Mutations in a minibinder against an Alkalibaculum DUF503 protein

The binder covers a largely hydrophobic β-sheet face of the target, a DUF503 domain-containing protein from Alkalibaculum, along with neighboring loops and the end of a helix. It has 67 residues and meets this surface with two helices, joined by an aspartate-rich loop.

Target sequence: MVALICQVEMRIQDATTLKEKRSVVKSIIERTKKKHFISIIESDFQDFWQKSQLSFAFCSLNLKDADKKLNNILDYIESNPYIEVYDIQREEVHL

Starting binder: QKRRLKIFKKIIEKLRADAQKQFQNILRGDDDDDDDDDDDDDDDAYQYALQLAFMEAVLKFLDRLLA

Here is the predicted structure of the unmutated complex.
């Protein structure tokens, strides 16, 4: 069994206030939770309107299945027109 | 090395706290009135229970590495 932990850093395009940024980030988090049934949070840059760091984790039976699910989640997040992902960090833990 | 593992532990603890909150919300029964399709509520509870179980296993593993 493999657990993946992923951190995504993204720019929030066209946001000019923290309220606008938080609305976009909250929408991404809630939609990603429901679409992929993962735990996901904003883990840094909460007070920045220009960027955010999202962190999420999930487990799979093997690394191949984990990589496939990770790519689907990343594709989903990156499809959002209000953000641009500029950094992706991942760690894997073999249980 | 230990600094990196401590960062990962903090992230997992926060993810666990978020999943616990969602699971508790479902258990309070405020989710039965959402949709005409109630099969999703049972799946949601089961999925959050699985997430909590795996996060506990990861935290135990990280605690061993940090000990």
């Amino acid at each position: 069994m493999v657990a993946l932990i992923c951190q995504v850093e993204m720019r929030i395009q066209d946001a000019t206030t923290l309220k606008e940024k938080r609305s976009v980030v909250k929408s991404i988090i809630e939609r990603t939770k429901k679409k992929h049934f993962i735990s996901i949070i904003e883990s840094d840059f909460q007070d920045f309107w220009q960027k955010s760091q999202l962190s999420f984790a999930f487990c799979s039976l093997n690394l191949k299945d984990a990589d496939k699910k990770l790519n689907n989640i990343l594709d989903y997040i990156e499809s959002n027109p209000y953000i641009e992902v500029y950094d992706i960090q991942r760690e894997e833990v073999h249980l | 090395q230990k600094r990196r593992l401590k960062i990962f532990k903090k992230i997992i603890e926060k993810l666990r706290a978020d999943a616990q909150k969602q699971f508790q919300n479902i258990l309070r029964g405020d989710d039965d009135d959402d949709d005409d399709d109630d099969d999703d509520d049972d799946d949601d509870a089961y999925q959050y229970a699985l997430q909590l179980a795996f996060m506990e296993a990861v935290l135990k593993f990280l605690d061993r590495l940090l000990a």

All structures and effects here are computed, not measured, with each effect coming from a comparison of predicted interfaces. Mutations are always in the binder, and each mutant is made from and compared with the parent, the best design up to that point.

Mutant 1. L15T changes a helix 1 leucine that lies against target S39, I40, I41, F56 and A57 and makes a backbone hydrogen bond to S39. Predicted affinity decreases sharply, and the starting design remains the parent. The mutant cannot be placed reliably on the target. Threonine is shorter and more polar, so it probably fails to fill the site that leucine occupies.

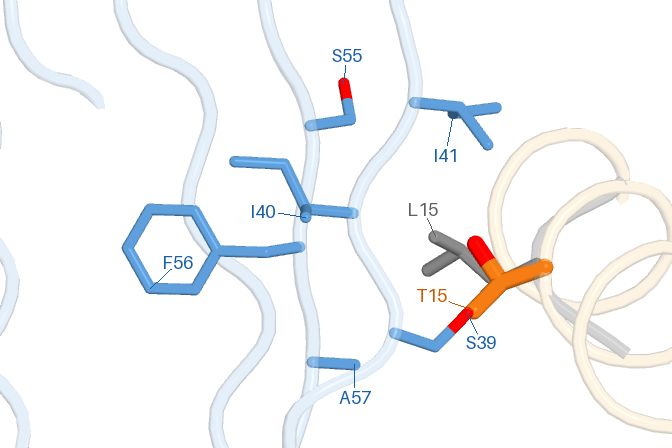
L15T laid onto the parent's pose near target S39, I40, I41, S55, F56 and A57, with the old side chain gray, the new one orange and target residues blue. In every panel, a dashed line is a polar contact in that particular model; the description keeps to bonds found in a majority of the models.

Mutant 2. D44Y replaces a helix 2 aspartate that has no consistent contact with the target. The mutation is predicted to be neutral and is not kept. The tyrosine reaches target K34, but resting a ring against a flexible lysine at the rim apparently adds little.

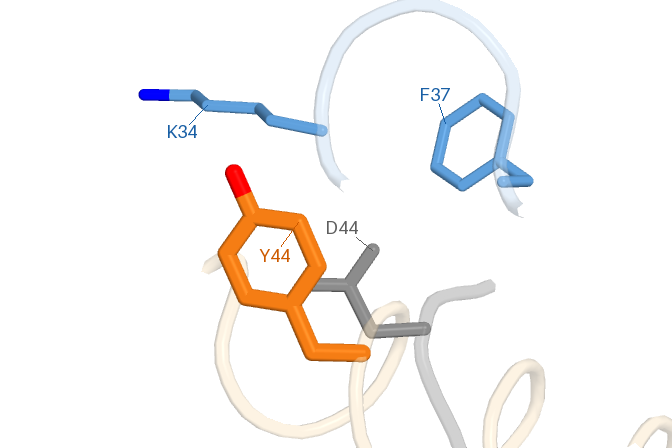
D44Y with target K34 and F37.

Mutant 3. F54D changes a helix 2 phenylalanine that covers target A3, A57, F58 and C59. It is predicted to improve binding, and this mutant becomes the parent. D54 retains only the C59 contact, while binder M55 now reaches target A57. Aspartate is an unexpected fit beside nonpolar residues. Removing the bulky ring may let the helix settle differently, though the contacts do not fully explain the gain.

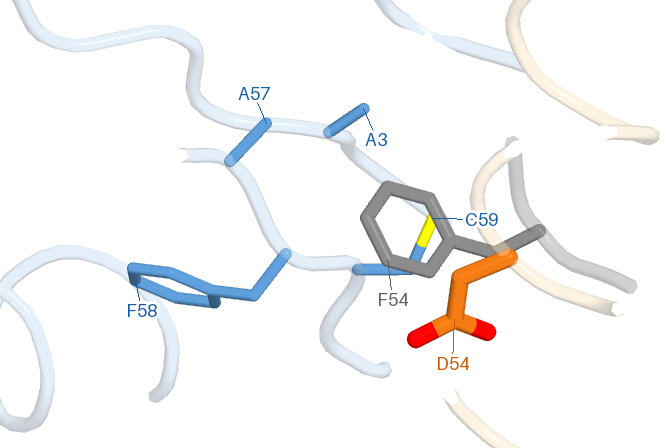
F54D with target A3, A57, F58 and C59.

Mutant 4. F8A+D43L+D44Y+M55Y alters both helices. In the parent, F8 touches target I5 and E91, M55 touches target A57, and neither aspartate has a lasting contact. The combination is computed to be favorable, and all four mutations are carried forward.

A8 still meets target I5, L43 meets target F37, and Y44 meets target K34 and F37. Y55 lies against target S39 and A57 and hydrogen bonds to the A57 backbone. Elsewhere, binder I11 gains target I5, V58 gains A3 and F61 gains H94. Tyrosine plausibly suits position 55 by combining a flat packing surface with a polar tip, but no single mutation can be credited, and D44Y alone was neutral.

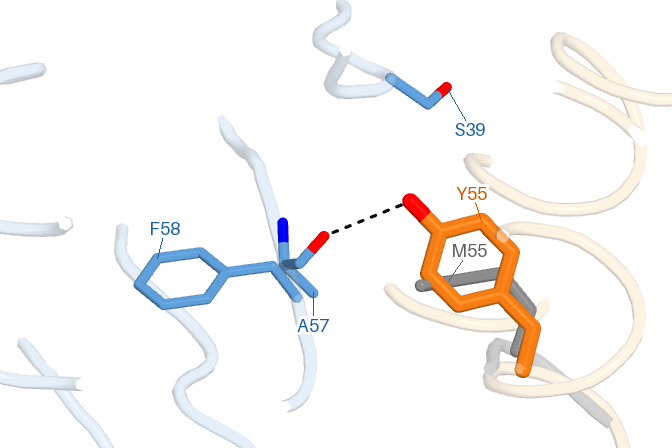
M55Y with target S39, A57 and F58.

Mutant 5. I7T+Q24N changes two helix 1 residues: I7 only grazes target Q7, and Q24 has no regular partner on the target. Predicted affinity is essentially unchanged, so the parent stays. T7 grazes the same glutamine and N24 remains unengaged. Both positions seem too peripheral for these substitutions to matter.

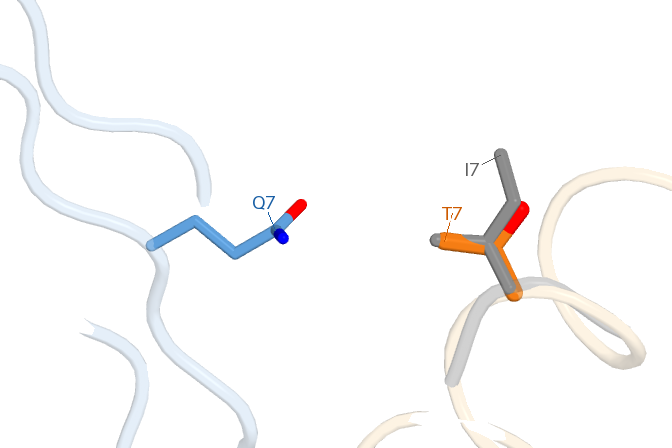
I7T with target Q7.

Mutant 6. A45V+Q51I falls in helix 2. A45 makes no persistent target contact, whereas Q51 touches target I38 and hydrogen bonds to the backbone at F37 and S39. The pair is favored by the calculation and becomes the parent. I51 keeps the I38 contact without the hydrogen bonds, and V45 stays off the interface. Nonpolar packing may be worth more here than hydrogen bonds that compete with water, although an indirect contribution from V45 cannot be excluded.

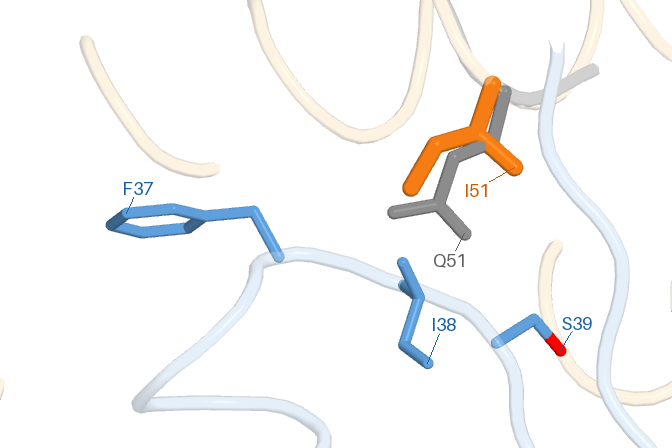
Q51I with target F37, I38 and S39.

Mutant 7. F61V shrinks a helix 2 residue that rests on V93, H94 and L95 at the target's C-terminus. The calculation shows no clear preference, and F61 is retained. Valine keeps V93 and L95 but loses H94, while binder V58 shifts from target A3 to L95. A smaller hydrophobic group seems sufficient, perhaps because its neighbor shares the work.

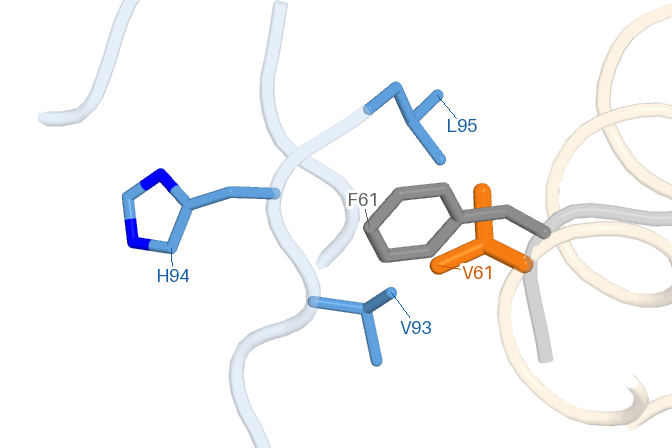
F61V with target V93, H94 and L95.

Mutant 8. Q47M replaces a helix 2 glutamine lying against target F37. Binding is predicted to stay about the same, and the mutation is dropped. Methionine touches the same ring. Exchanging one long, flexible side chain for a less polar one appears to gain little.

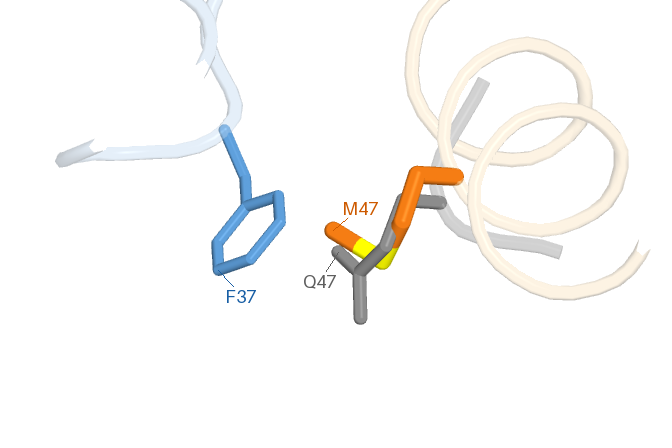
Q47M with target F37.

Mutant 9. Y44L+F61Y changes both ends of helix 2, where Y44 now touches target F37 and F61 touches target V93, H94 and L95. The pair is predicted to be neutral, leaving the parent in place. L44 has no stable contact, while Y61 keeps the phenylalanine's partners and adds a hydrogen bond to the H94 backbone. A loss and a gain may cancel, or both may be minor, as the single mutants at these positions suggest.

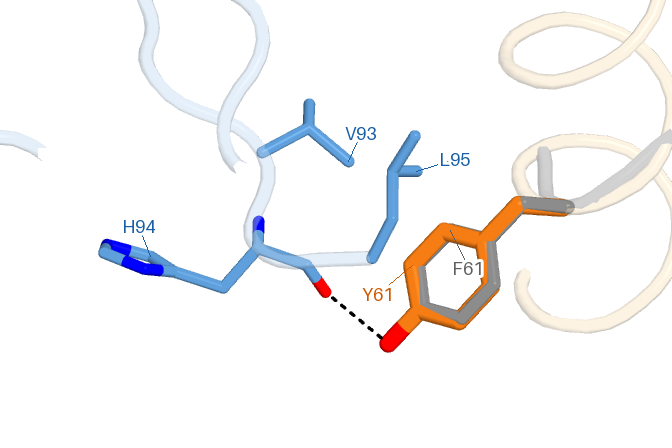
F61Y with target V93, H94 and L95.

Mutant 10. I11Q+D54T changes I11 in helix 1, which sits against target I5 and Q7, and D54 in helix 2, which touches target C59. The pair is predicted to be strongly deleterious and is discarded. No dependable binding pose emerges, so new contacts cannot be assigned. A polar amide may be a poor replacement for isoleucine beside target I5, but D54T could also be responsible.

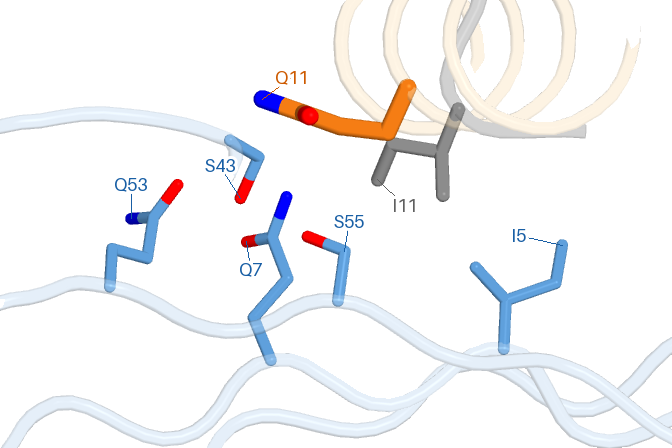
I11Q with target I5, Q7, S43, Q53 and S55.

Mutant 11. D37F changes an aspartate in the binder's loop that has no settled contact with the target. The effect is computed to be negligible, and the parent is unchanged. The new phenylalanine only brushes target K34. A ring on a presumably mobile loop probably buries too little surface to help.

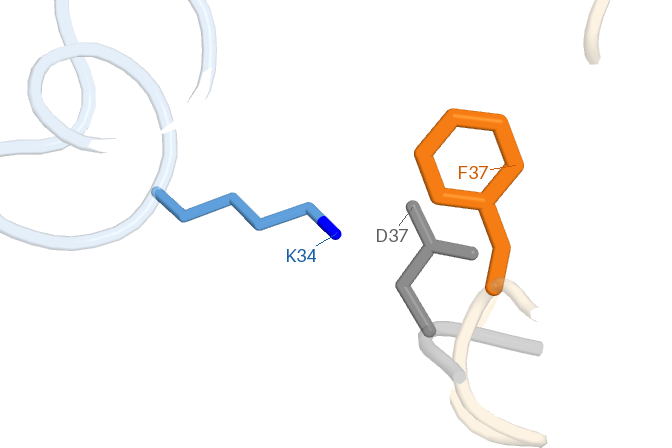
D37F near target K34, with the old binder laid onto the new pose.

Mutant 12. Q47V returns to the helix 2 glutamine beside target F37. Predicted affinity increases, and this mutant becomes the parent. Valine touches the same ring that glutamine and methionine did, so the contacts alone do not explain the difference. Since methionine was neutral, hydrophobicity seems insufficient. A short, branched side chain may fit more closely and lose less freedom on binding.

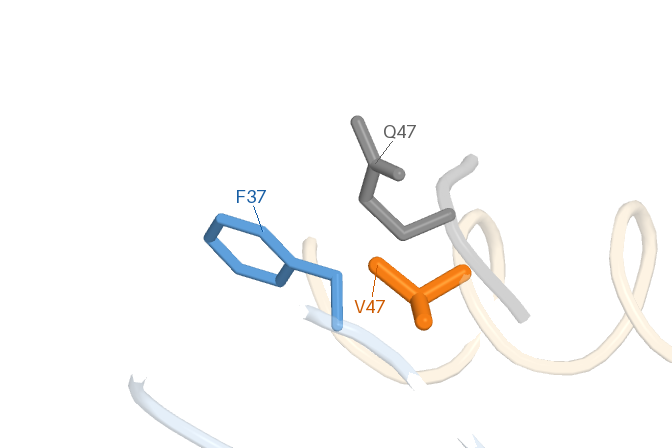
Q47V with target F37.

Mutant 13. R4K+I11L+D54E+F61H changes four interface residues. R4, in helix 1, forms a salt bridge with target E91. I11 touches target I5 and Q7, D54 touches C59, and F61 touches V93, H94 and L95. The set is predicted to impair binding and is not adopted.

K4 loses the salt bridge and hardly reaches E91. L11 keeps the isoleucine's partners and adds target S55, and E54 still meets C59. H61 keeps L95 and hydrogen bonds to the H94 backbone but loses V93. Binder A8 also loses target I5, while D18 gains a hydrogen bond to target S39. Poorer nonpolar packing around I5 and V93 could outweigh the new hydrogen bonds, but the mutations cannot be separated.

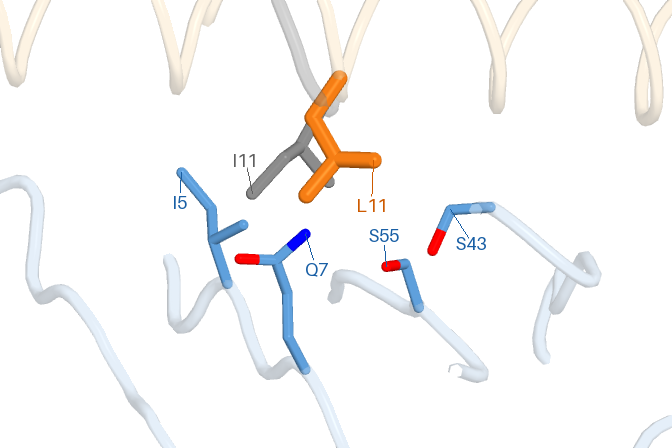
I11L with target I5, Q7, S43 and S55.

Mutant 14. A8L+I11H changes neighbors on one face of helix 1. Both touch target I5, and I11 also touches target Q7. This mutant is heavily disfavored by the calculation, and the parent stands.

L8 contacts target I5 and E91, whereas H11 keeps only Q7. Binder V58 loses target A3, and D18 again hydrogen bonds to target S39. Earlier parents accommodated phenylalanine at position 8, so a polar ring that leaves I5 is the likelier cause, though leucine may contribute by displacing the helix.

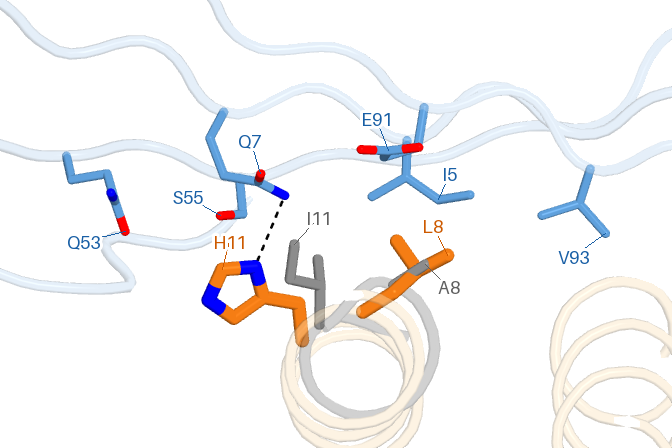
I11H and A8L with target I5, Q7, Q53, S55, E91 and V93.

Mutant 15. R4F+I11V+L15R+Y48Q changes the salt-bridge partner of target E91, the isoleucine over target I5 and Q7, the leucine against target S39, I40, I41, F56 and A57, and a helix 2 tyrosine that skims target K33. Predicted affinity decreases greatly, and none of these mutations is kept. The position of the binder becomes uncertain. Forcing a long, charged arginine into the leucine's site is a plausible cause, consistent with L15T, although the other three mutations may add to the loss.

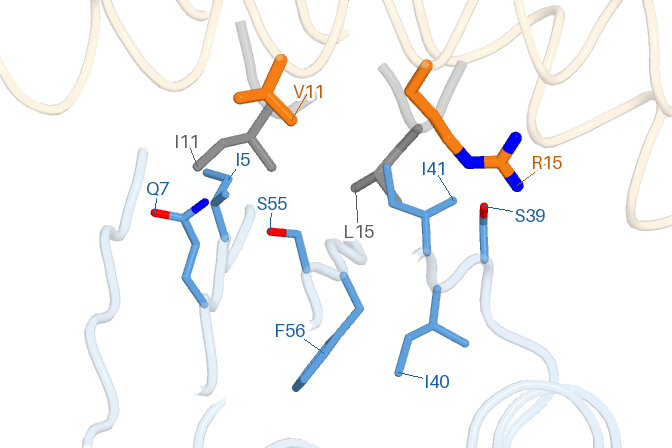
L15R and I11V laid onto the parent's pose near target I5, Q7, S39, I40, I41, S55 and F56.

Mutant 16. R4V changes only the helix 1 arginine that lies against target E91 and forms a salt bridge with it. The mutation is predicted to be neutral, so R4 remains. Valine still touches E91 without any charge pairing. The salt bridge thus appears dispensable, which makes its loss an unlikely sole explanation for mutants 13 and 15.

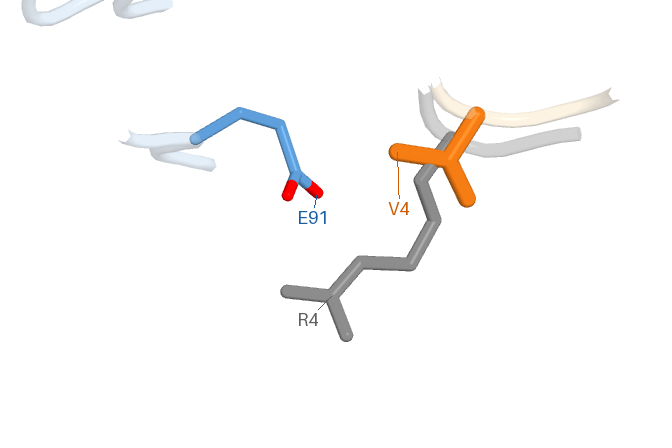
R4V with target E91.

The best design overall is mutant 12, carrying F8A+D43L+D44Y+A45V+Q47V+Q51I+F54D+M55Y. Its interface is modeled with confidence, and it is predicted to bind far better than the starting design.

Final binder: QKRRLKIAKKIIEKLRADAQKQFQNILRGDDDDDDDDDDDDDLYVYVYALILADYEAVLKFLDRLLA

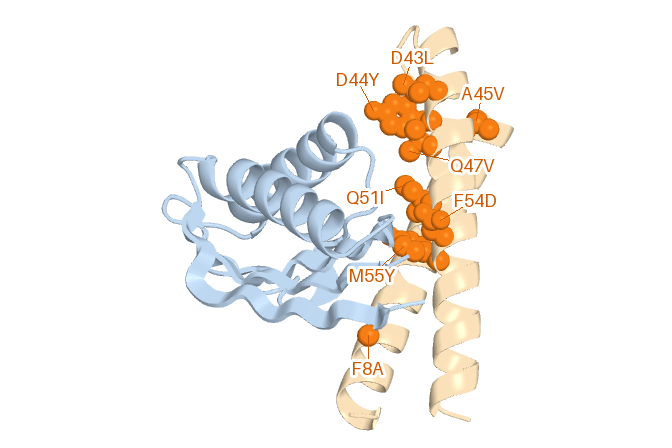
The whole final complex, with the target pale blue, the binder pale orange and the side chains that differ from the start shown as orange spheres.

On helix 1, the predictions favor keeping leucine at position 15, against target S39, I40, I41, F56 and A57, and isoleucine at position 11, over target I5 and Q7. Every mutant altering either is computed to be unfavorable, especially those with polar or charged replacements, although position 11 never changes alone. Binder A8 and I12 also cover target I5. D18 pairs with target K33, but its importance is untested.

On helix 2, they favor compact, branched hydrophobic residues along the target's loop: valine at 47 against F37 and, with less direct evidence, isoleucine at 51 against I38. Aspartate is preferred to phenylalanine at 54, beside target C59. Tyrosine at 55, bonded to the target A57 backbone, belongs to a favorable combination. Binder V58, F61 and L62 cover target A3 and the C-terminal residues, where position 61 tolerates valine as well as phenylalanine.

The predictions give little reward for the salt bridge to target E91 or for aromatic rings added near target K34. Above all, they favor keeping polar side chains out of positions 11 and 15, over the nonpolar surface of the sheet.